Editing a nanobody against an HPt domain-containing protein

The target was an HPt domain-containing protein from the TACK group.

Target sequence, possibly a single domain of the protein: MSLVSKKETEEFLETLFRNRLTEAERILQQLTEKYPEDSRYLHALRGIYLSYVGEDKDSLLHTIYTNEIHRKNIRKIAEHFKTLEGLLGLNDRFFQAWQTVLSLVDKLPEPQKIKPQQTSYT

Starting nanobody: EVQLLESGGGLVQPGGSLRLSCAASGRTFRVLVMGWFRQAPGKGREFVATILGFEGERYYGDSVKGRFTISRDNSKNTAYLQMNSLRAEDTAVYYCAALALDLGPGVLNPGDLYWGQGTQVTVSS

Computed backbone of the complex, before any changes:
């Protein structure tokens, strides 16, 4: 079974975060054609694309990049996704895609459409 | 810091319906995932349903597919479990679970899995 790789995921996210939206969509289409059996993984990546383009403030991606404590907590969030996958009894590529995305946060450029909020701790 | 409160359990006849609610509360937080698990006496917790708040993806345990529906109201940080065509084997304590980020002032901890105290569902003639 051919599966989307971490490197292919990184390329898509980097393209998306640099606001190359037409190219990012093209990459998703190419991956969909290349990996017809990895549809759950690609469903997650397409959801990320749509939430990014639509500036969905309720998305996990928006939450991660607009909250200054999210970077400290990335490993814990990834561990919780793995815990949920185990509790669900699923070997589910959707959850694995999110684990991969979270593992890449430190390597990716800052997303141009998502601005960190200026935060005063009180 | 985040607390989950289940409600809506009770006694119902086979074939009946119940709707469970799970409300998350706390100071400043964001719920990422909500779900339901159940535990019959002397057994381990069994997965029932989950919903991803940010994507709307829904998952169901095999024993409840087609009978139970999970939904959520993000404005109230509340998940709902509609249970239809109930059977005696659905009798259990139903626990809500949530993965939530604690965003309170001075909080340096990561998000966590939170569990409610449970609500009893009894399906009996």
């Amino acid at each position: 079974m051919s599966l989307v790789s971490k490197k292919e995921t990184e390329e898509f996210l980097e393209t998306l975060f640099r606001n190359r939206l037409t190219e990012a969509e093209r990459i998703l289409q190419q991956l969909t054609e290349k990996y017809p059996e990895d549809s759950r993984y690609l469903h997650a990546l397409r959801g990320i694309y749509l939430s990014y383009v639509g500036e969905d403030k309720d998305s996990l991606l928006h939450t991660i990049y607009t909250n200054e404590i999210h970077r400290k907590n990335i490993r814990k969030i990834a561990e919780h996704f793995k815990t949920l996958e185990g509790l669900l009894g699923l070997n589910d590529r959707f959850f694995q895609a999110w684990q991969t995305v979270l593992s890449l946060v430190d390597k990716l450029p800052e997303p141009q459409k998502i601005k960190p909020q200026q935060t005063s701790y009180t | 810091e985040v607390q989950l409160l289940e409600s809506g359990g009770g006694l119902v006849q086979p074939g009946g319906s119940l709707r469970l609610s799970c409300a998350a509360s706390g100071r400043t937080f964001r719920v990422l995932v909500m779900g339901w698990f159940r535990q019959a006496p002397g057994k381990g917790r069994e997965f029932v349903a989950t919903i991803l708040g940010f994507e709307g993806e829904r998952y169901y345990g095999d024993s409840v597919k087609g009978r139970f529906t999970i939904s959520r109201d993000n404005s109230k940080n509340t998940a709902y479990l509609q249970m239809n065509s109930l059977r005696a084997e659905d009798t259990a304590v139903y626990y809500c679970a949530a993965l939530a980020l604690d965003l309170g002032p001075g909080v340096l901890n990561p998000g966590d899995l939170y569990w409610g105290q449970g609500t009893q569902v009894t399906v009996s003639s």

All structures and effects on binding here are a prediction model's presumably sensible guesses, and none was measured.

The first trial made two edits to the nanobody, L52R in CDR2 and L113R in CDR3. L52 had rested on the target's F94, and L113 on its H80, T83 and L84. The pair scored below the starting design, which remained the template, the best design so far. The variant could not be placed reliably, but charged arginines were probably poor substitutes for leucines on these largely nonpolar patches.

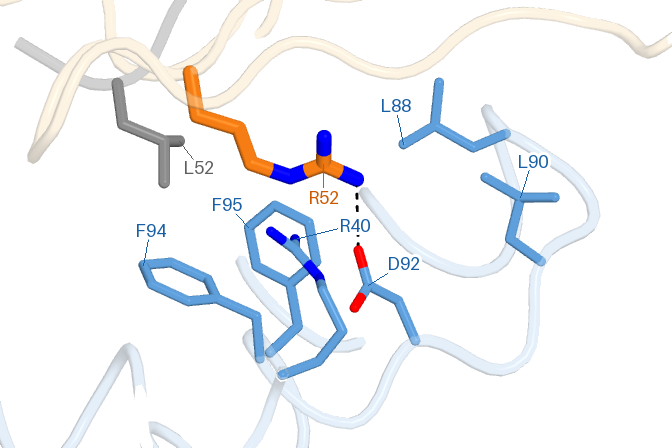
L52R near the target's L90, F94 and F95, with the old side chain gray, the new one orange and target residues blue. Each close-up shows one of several predicted models, with close polar atoms joined by dashes; the description keeps to bonds found in a majority of the models.

Trial 2 combined E55N and Y59F in CDR2. E55 had grazed the target's G47, F94 and W98, while Y59 hydrogen-bonded to its R40 and D92 and lay against R40 and F95. This variant scored below the template. Its pose was uncertain, though phenylalanine lacks the hydroxyl for those bonds, which may explain the drop.

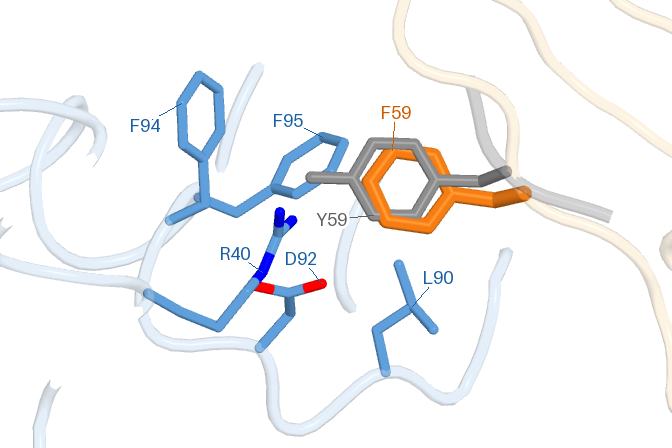
Y59F beside the target's R40, D92 and F95.

Trial 3 brought E55Q, at the same lightly touching glutamate, and V107I, where the CDR3 valine just reached the target's I69. The result scored above the template and replaced it. Q55 hydrogen-bonded to the target's W98 and H43 backbone and settled against G47 and F94, while I107 remained peripheral. A neutral amide may have suited this aromatic patch better than a charge, although neither edit was tested alone.

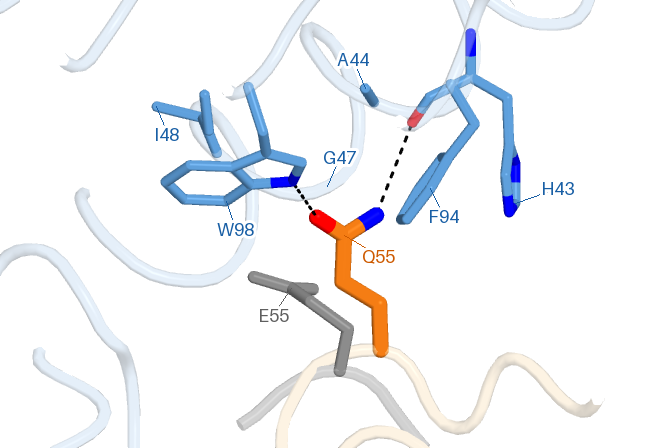
E55Q among the target's H43, G47, F94 and W98.

In trial 4, L32F changed a CDR1 leucine that touched the target's L60, and T50S a CDR2 threonine that touched its L88. Together they scored below the template. No dependable pose emerged. The ring may have been too bulky, or serine may have missed the packing of threonine's methyl group.

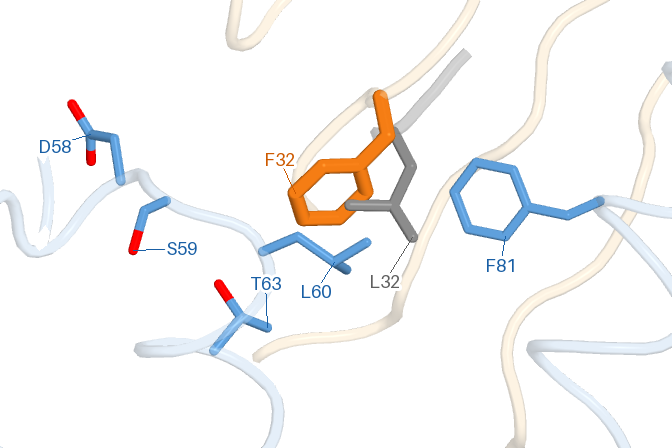
L32F near the target's L60, T63 and F81.

Trial 5 was the single edit L101G, at a CDR3 leucine lying against the target's H70 and I77. It scored far below the template. The new contacts could not be trusted, but glycine removes the whole side chain and loosens the backbone, so lost packing and a floppier loop were both plausible causes.

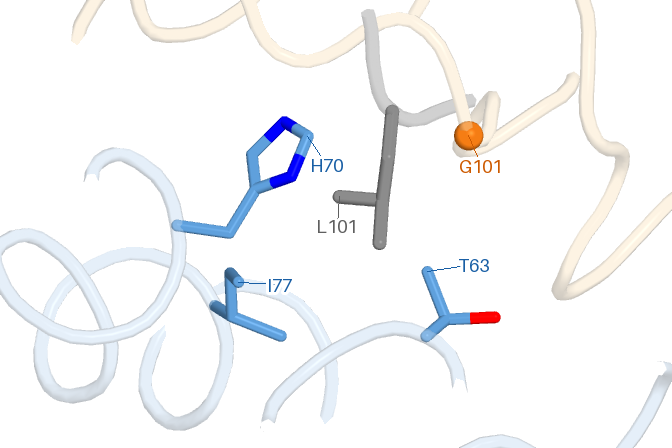
L101G laid onto the template's pose, with the target's T63, H70 and I77.

Trial 6 paired F54I with G111P. F54 in CDR2 had nestled among the target's L60, F81 and W98, whereas G111 in CDR3 only skimmed its K76 and H80. The design scored far below the template and had no reliable placement. Isoleucine may have failed to fill the ring's space, or proline may have distorted CDR3.

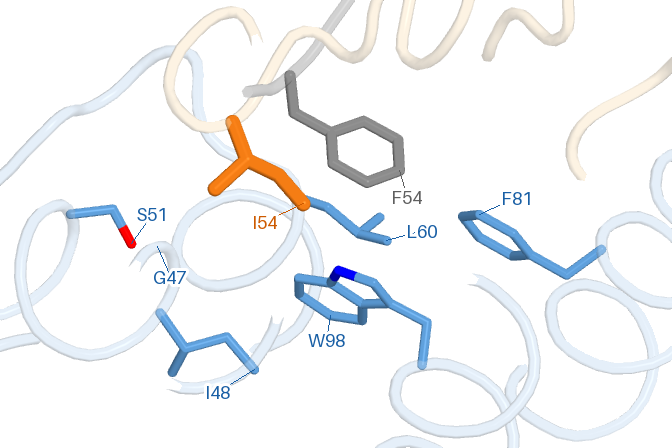
F54I among the target's L60, F81 and W98.

Next came Q55L and Y59W in trial 7. Besides their packing, Q55 had hydrogen-bonded to the target's W98 and H43 backbone, and Y59 to its R40 and D92. These edits scored below the template. The pose was unclear, but lost polar contacts were a reasonable suspect, since leucine's side chain cannot hydrogen-bond and tryptophan cannot reproduce tyrosine's hydroxyl.

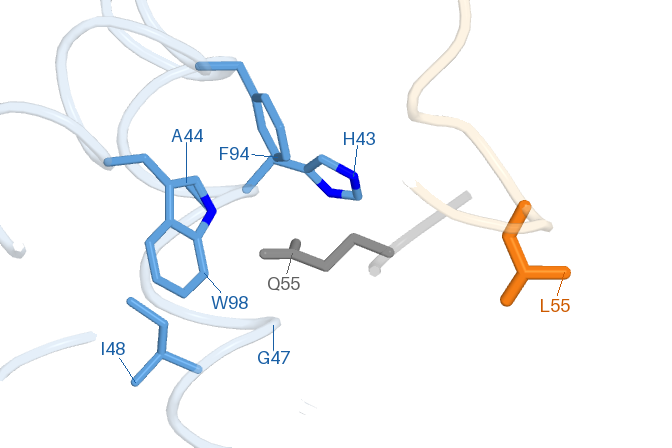
Q55L laid onto the template's pose, with the target's H43, G47, F94 and W98.

Trial 8 put two tyrosines into CDR3 through L108Y and D112Y. L108 had made only glancing contact with the target's I69, and D112 with its K76 and H80. The variant scored below the template. With no trustworthy pose, the cause stayed open, although removing a negative charge near the target's K76 could have contributed.

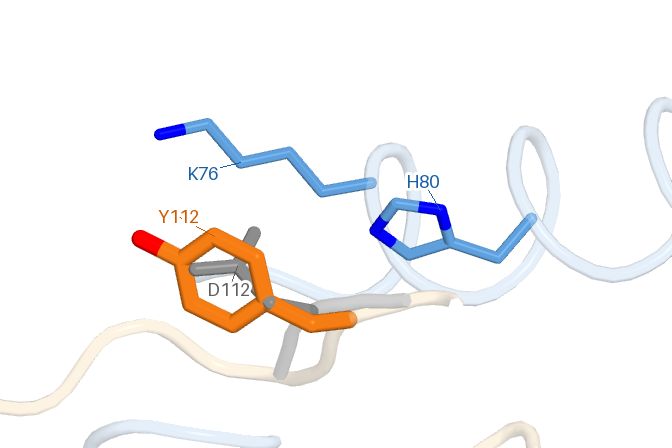
D112Y near the target's K76 and H80.

Trial 9 stayed in CDR3 with D102N and L103F. The backbone of D102 had hydrogen-bonded to the target's H70, and L103 had brushed its T63, N67 and H70. The pair scored about level with the template and was not kept. N102 preserved the bond, as expected for a backbone contact, and F103 leaned on the target's T63 and H70. Losses elsewhere, including the binder's F54 leaving the target's L60, may have offset the gains.

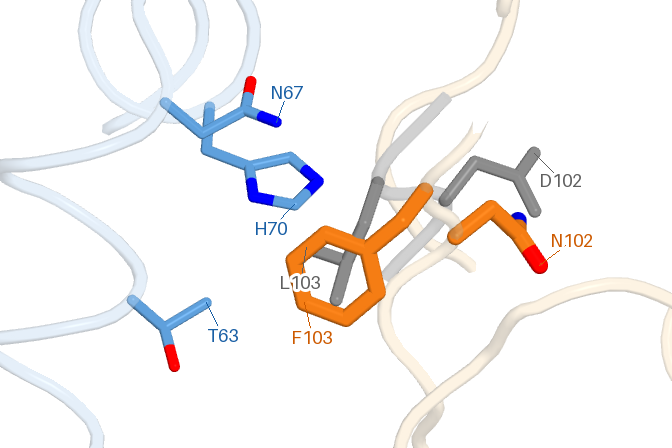
L103F and D102N beside the target's T63, N67 and H70.

Trial 10 tried I107Y alone, where the isoleucine scarcely reached the target's I69. It scored much the same as the template, which stayed in place. Tyrosine made the same faint contact, suggesting that this position contributed little to the interface.

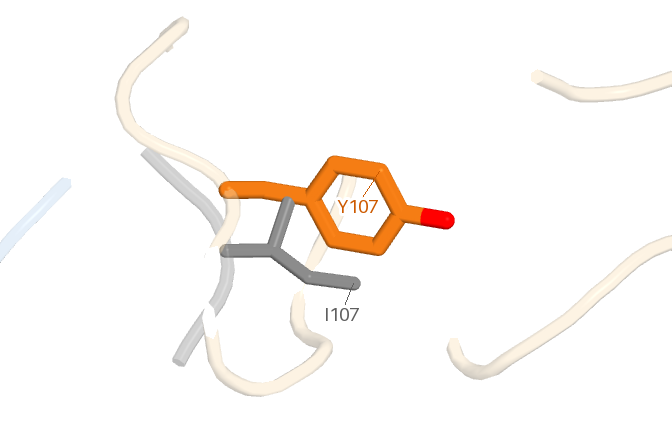
I107Y, with no target residue close enough to be drawn.

In trial 11, L99Y replaced a CDR3 leucine that sat against the target's H80, F81 and L84. This design scored far above the template and took its place. Y99 kept that packing and added a hydrogen bond to the target's H80. Elsewhere, the binder's V33 shifted from the target's L84 to L88, its F47 met the target's G89, and its T50 bonded to the target's L88 backbone, although its R30 lost a salt bridge to the target's D58. Tyrosine probably suited this helix by offering a ring to the nonpolar residues and a hydroxyl to the histidine.

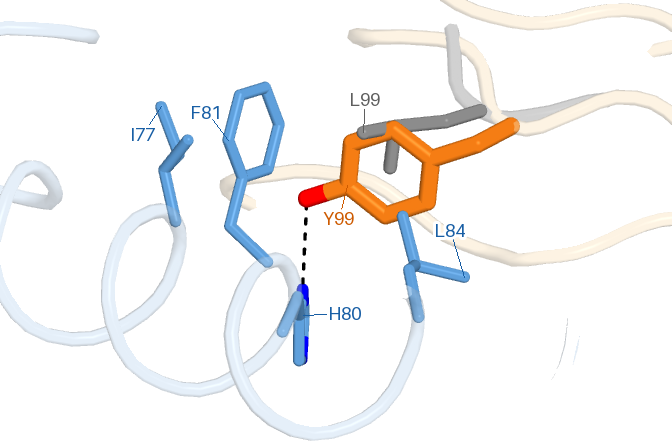
L99Y against the target's I77, H80, F81 and L84.

Trial 12 made G53K and Q55S in CDR2. G53 had no consistent target contact, while Q55 touched the target's G47 and F94 and hydrogen-bonded to its W98. Scoring above the template, the variant became the new one. K53 found no steady partner, S55 kept only the contact with the target's F94, and the binder's L52 gained one with the target's F95. These contacts did not clearly explain the improvement, and either edit might have adjusted the loop.

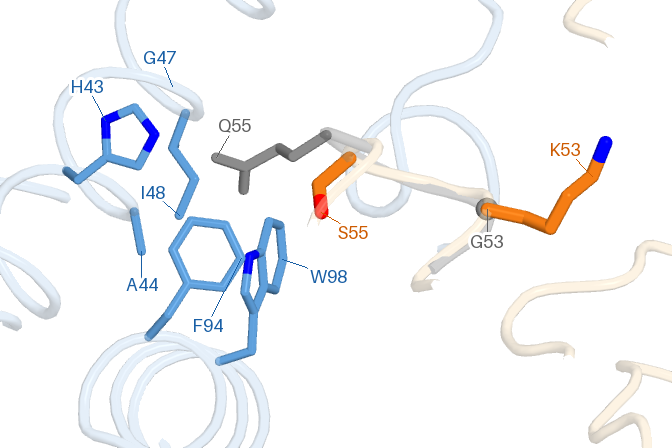
Q55S and G53K with the target's H43, G47, F94 and W98.

Trial 13 applied Y99L to a tyrosine that now hydrogen-bonded to the target's H80 and rested on H80 and L84. The reversal scored far below the template. Leucine touched the target's H80, F81 and L84 but made no hydrogen bond, and the binder's V33 and F47 lost their respective contacts with the target's L88 and G89. This mirrored trial 11, suggesting that tyrosine helped seat the wider interface.

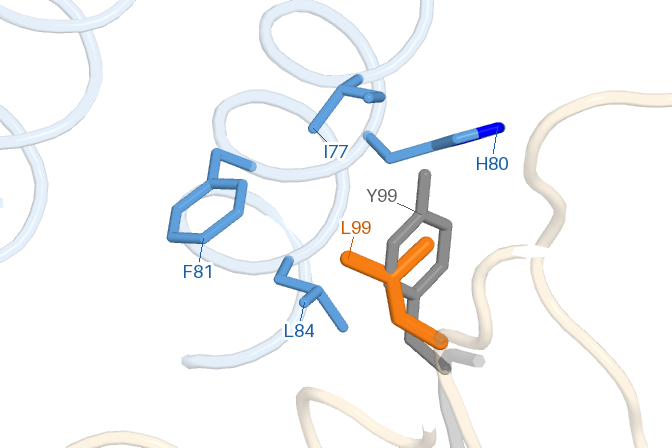
Y99L against the target's I77, H80, F81 and L84.

Trial 14 joined F54Y to S55N. F54 had been lodged among the target's L60, F81 and W98, with S55 against its F94. This combination scored far below the template and gave no credible pose. A hydroxyl may have been unwelcome in that hydrophobic cluster, but asparagine at 55 had also featured in the drop in trial 2, so the blame could not be assigned.

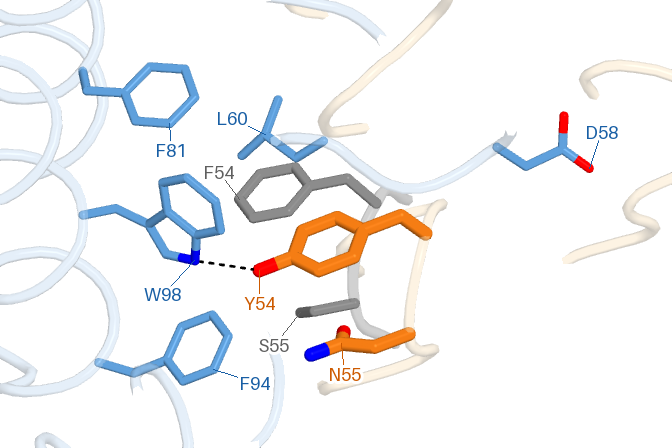
F54Y and S55N near the target's L60, F81, F94 and W98.

The edits in trial 15 were E57Q and D102P. E57 in CDR2 had formed a salt bridge with the target's R40, hydrogen-bonded to its H43 and touched its F94, while D102 bonded to the target's H70 through its own backbone. The result scored far below the template. P102 kept the backbone bond, but Q57 merely grazed the target's R40. Losing the charge pair was the likelier cause, though proline may also have strained CDR3.

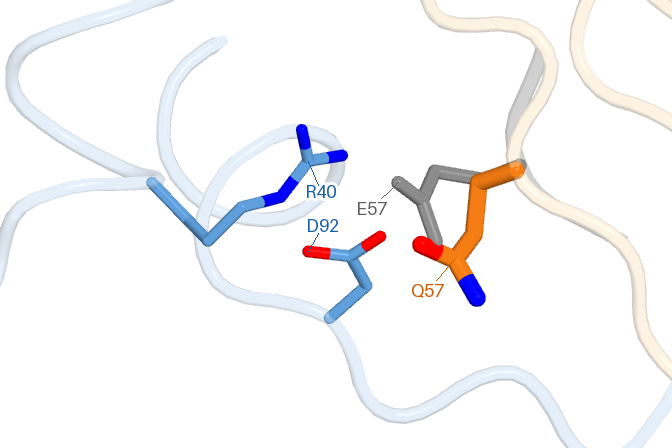
E57Q near the target's R40 and D92, with the old binder laid onto the new pose.

Trial 16 combined S55F, at the serine touching the target's F94, with D102N, at the backbone link to its H70. The variant scored far below the template. N102 held that link and F55 reached the target's F94 and W98, but the binder's F54 left the target's F81 and W98 for D58 and S59. Since D102N had been part of a neutral pair in trial 9, the new ring probably did the damage by displacing its neighbor.

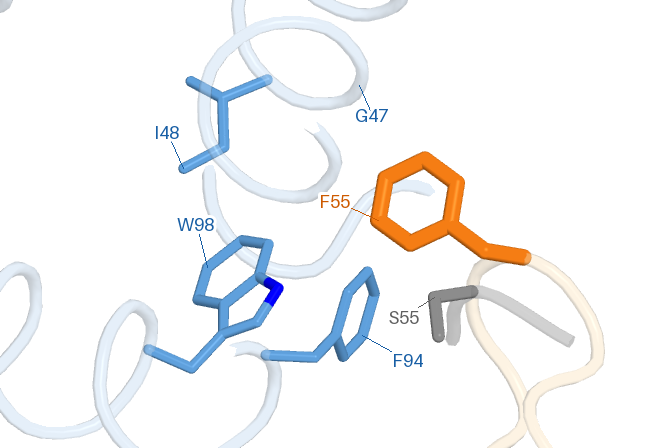
S55F among the target's G47, I48, F94 and W98.

The best design overall came from trial 12. It carried G53K, E55S, L99Y and V107I relative to the start, scored far above it, and had a confidently predicted interface.

Final nanobody: EVQLLESGGGLVQPGGSLRLSCAASGRTFRVLVMGWFRQAPGKGREFVATILKFSGERYYGDSVKGRFTISRDNSKNTAYLQMNSLRAEDTAVYYCAAYALDLGPGILNPGDLYWGQGTQVTVSS

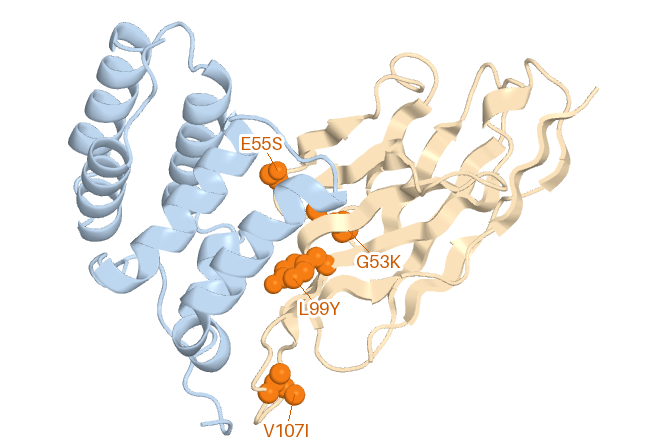
The whole final complex, with the target pale blue, the binder pale orange and side chains that differ from the start as orange spheres.

Against this target, the predictions favored broad hydrophobic packing with well-placed polar partners. The clearest preference was for tyrosine at binder position 99, bonding to the target's H80 while resting on L84. Leucine at 101, against the target's H70 and I77, was also much preferred to glycine. Paired edits pointed less firmly to phenylalanine at 54 for the target's L60, F81 and W98, a negative charge at 57 for its R40, and tyrosine at 59 for its D92. Around these, the binder's V33, F37, F47, L52 and L113 covered the target's nonpolar residues from L87 to F95.

The predictions also favored serine or glutamine at binder position 55, each seen alongside another edit, and tolerated either isoleucine or tyrosine at 107. They argued against putting arginines at 52 and 113 together, stripping the side chain from 101, neutralizing 57, or crowding the binder's F54 with a second ring at 55.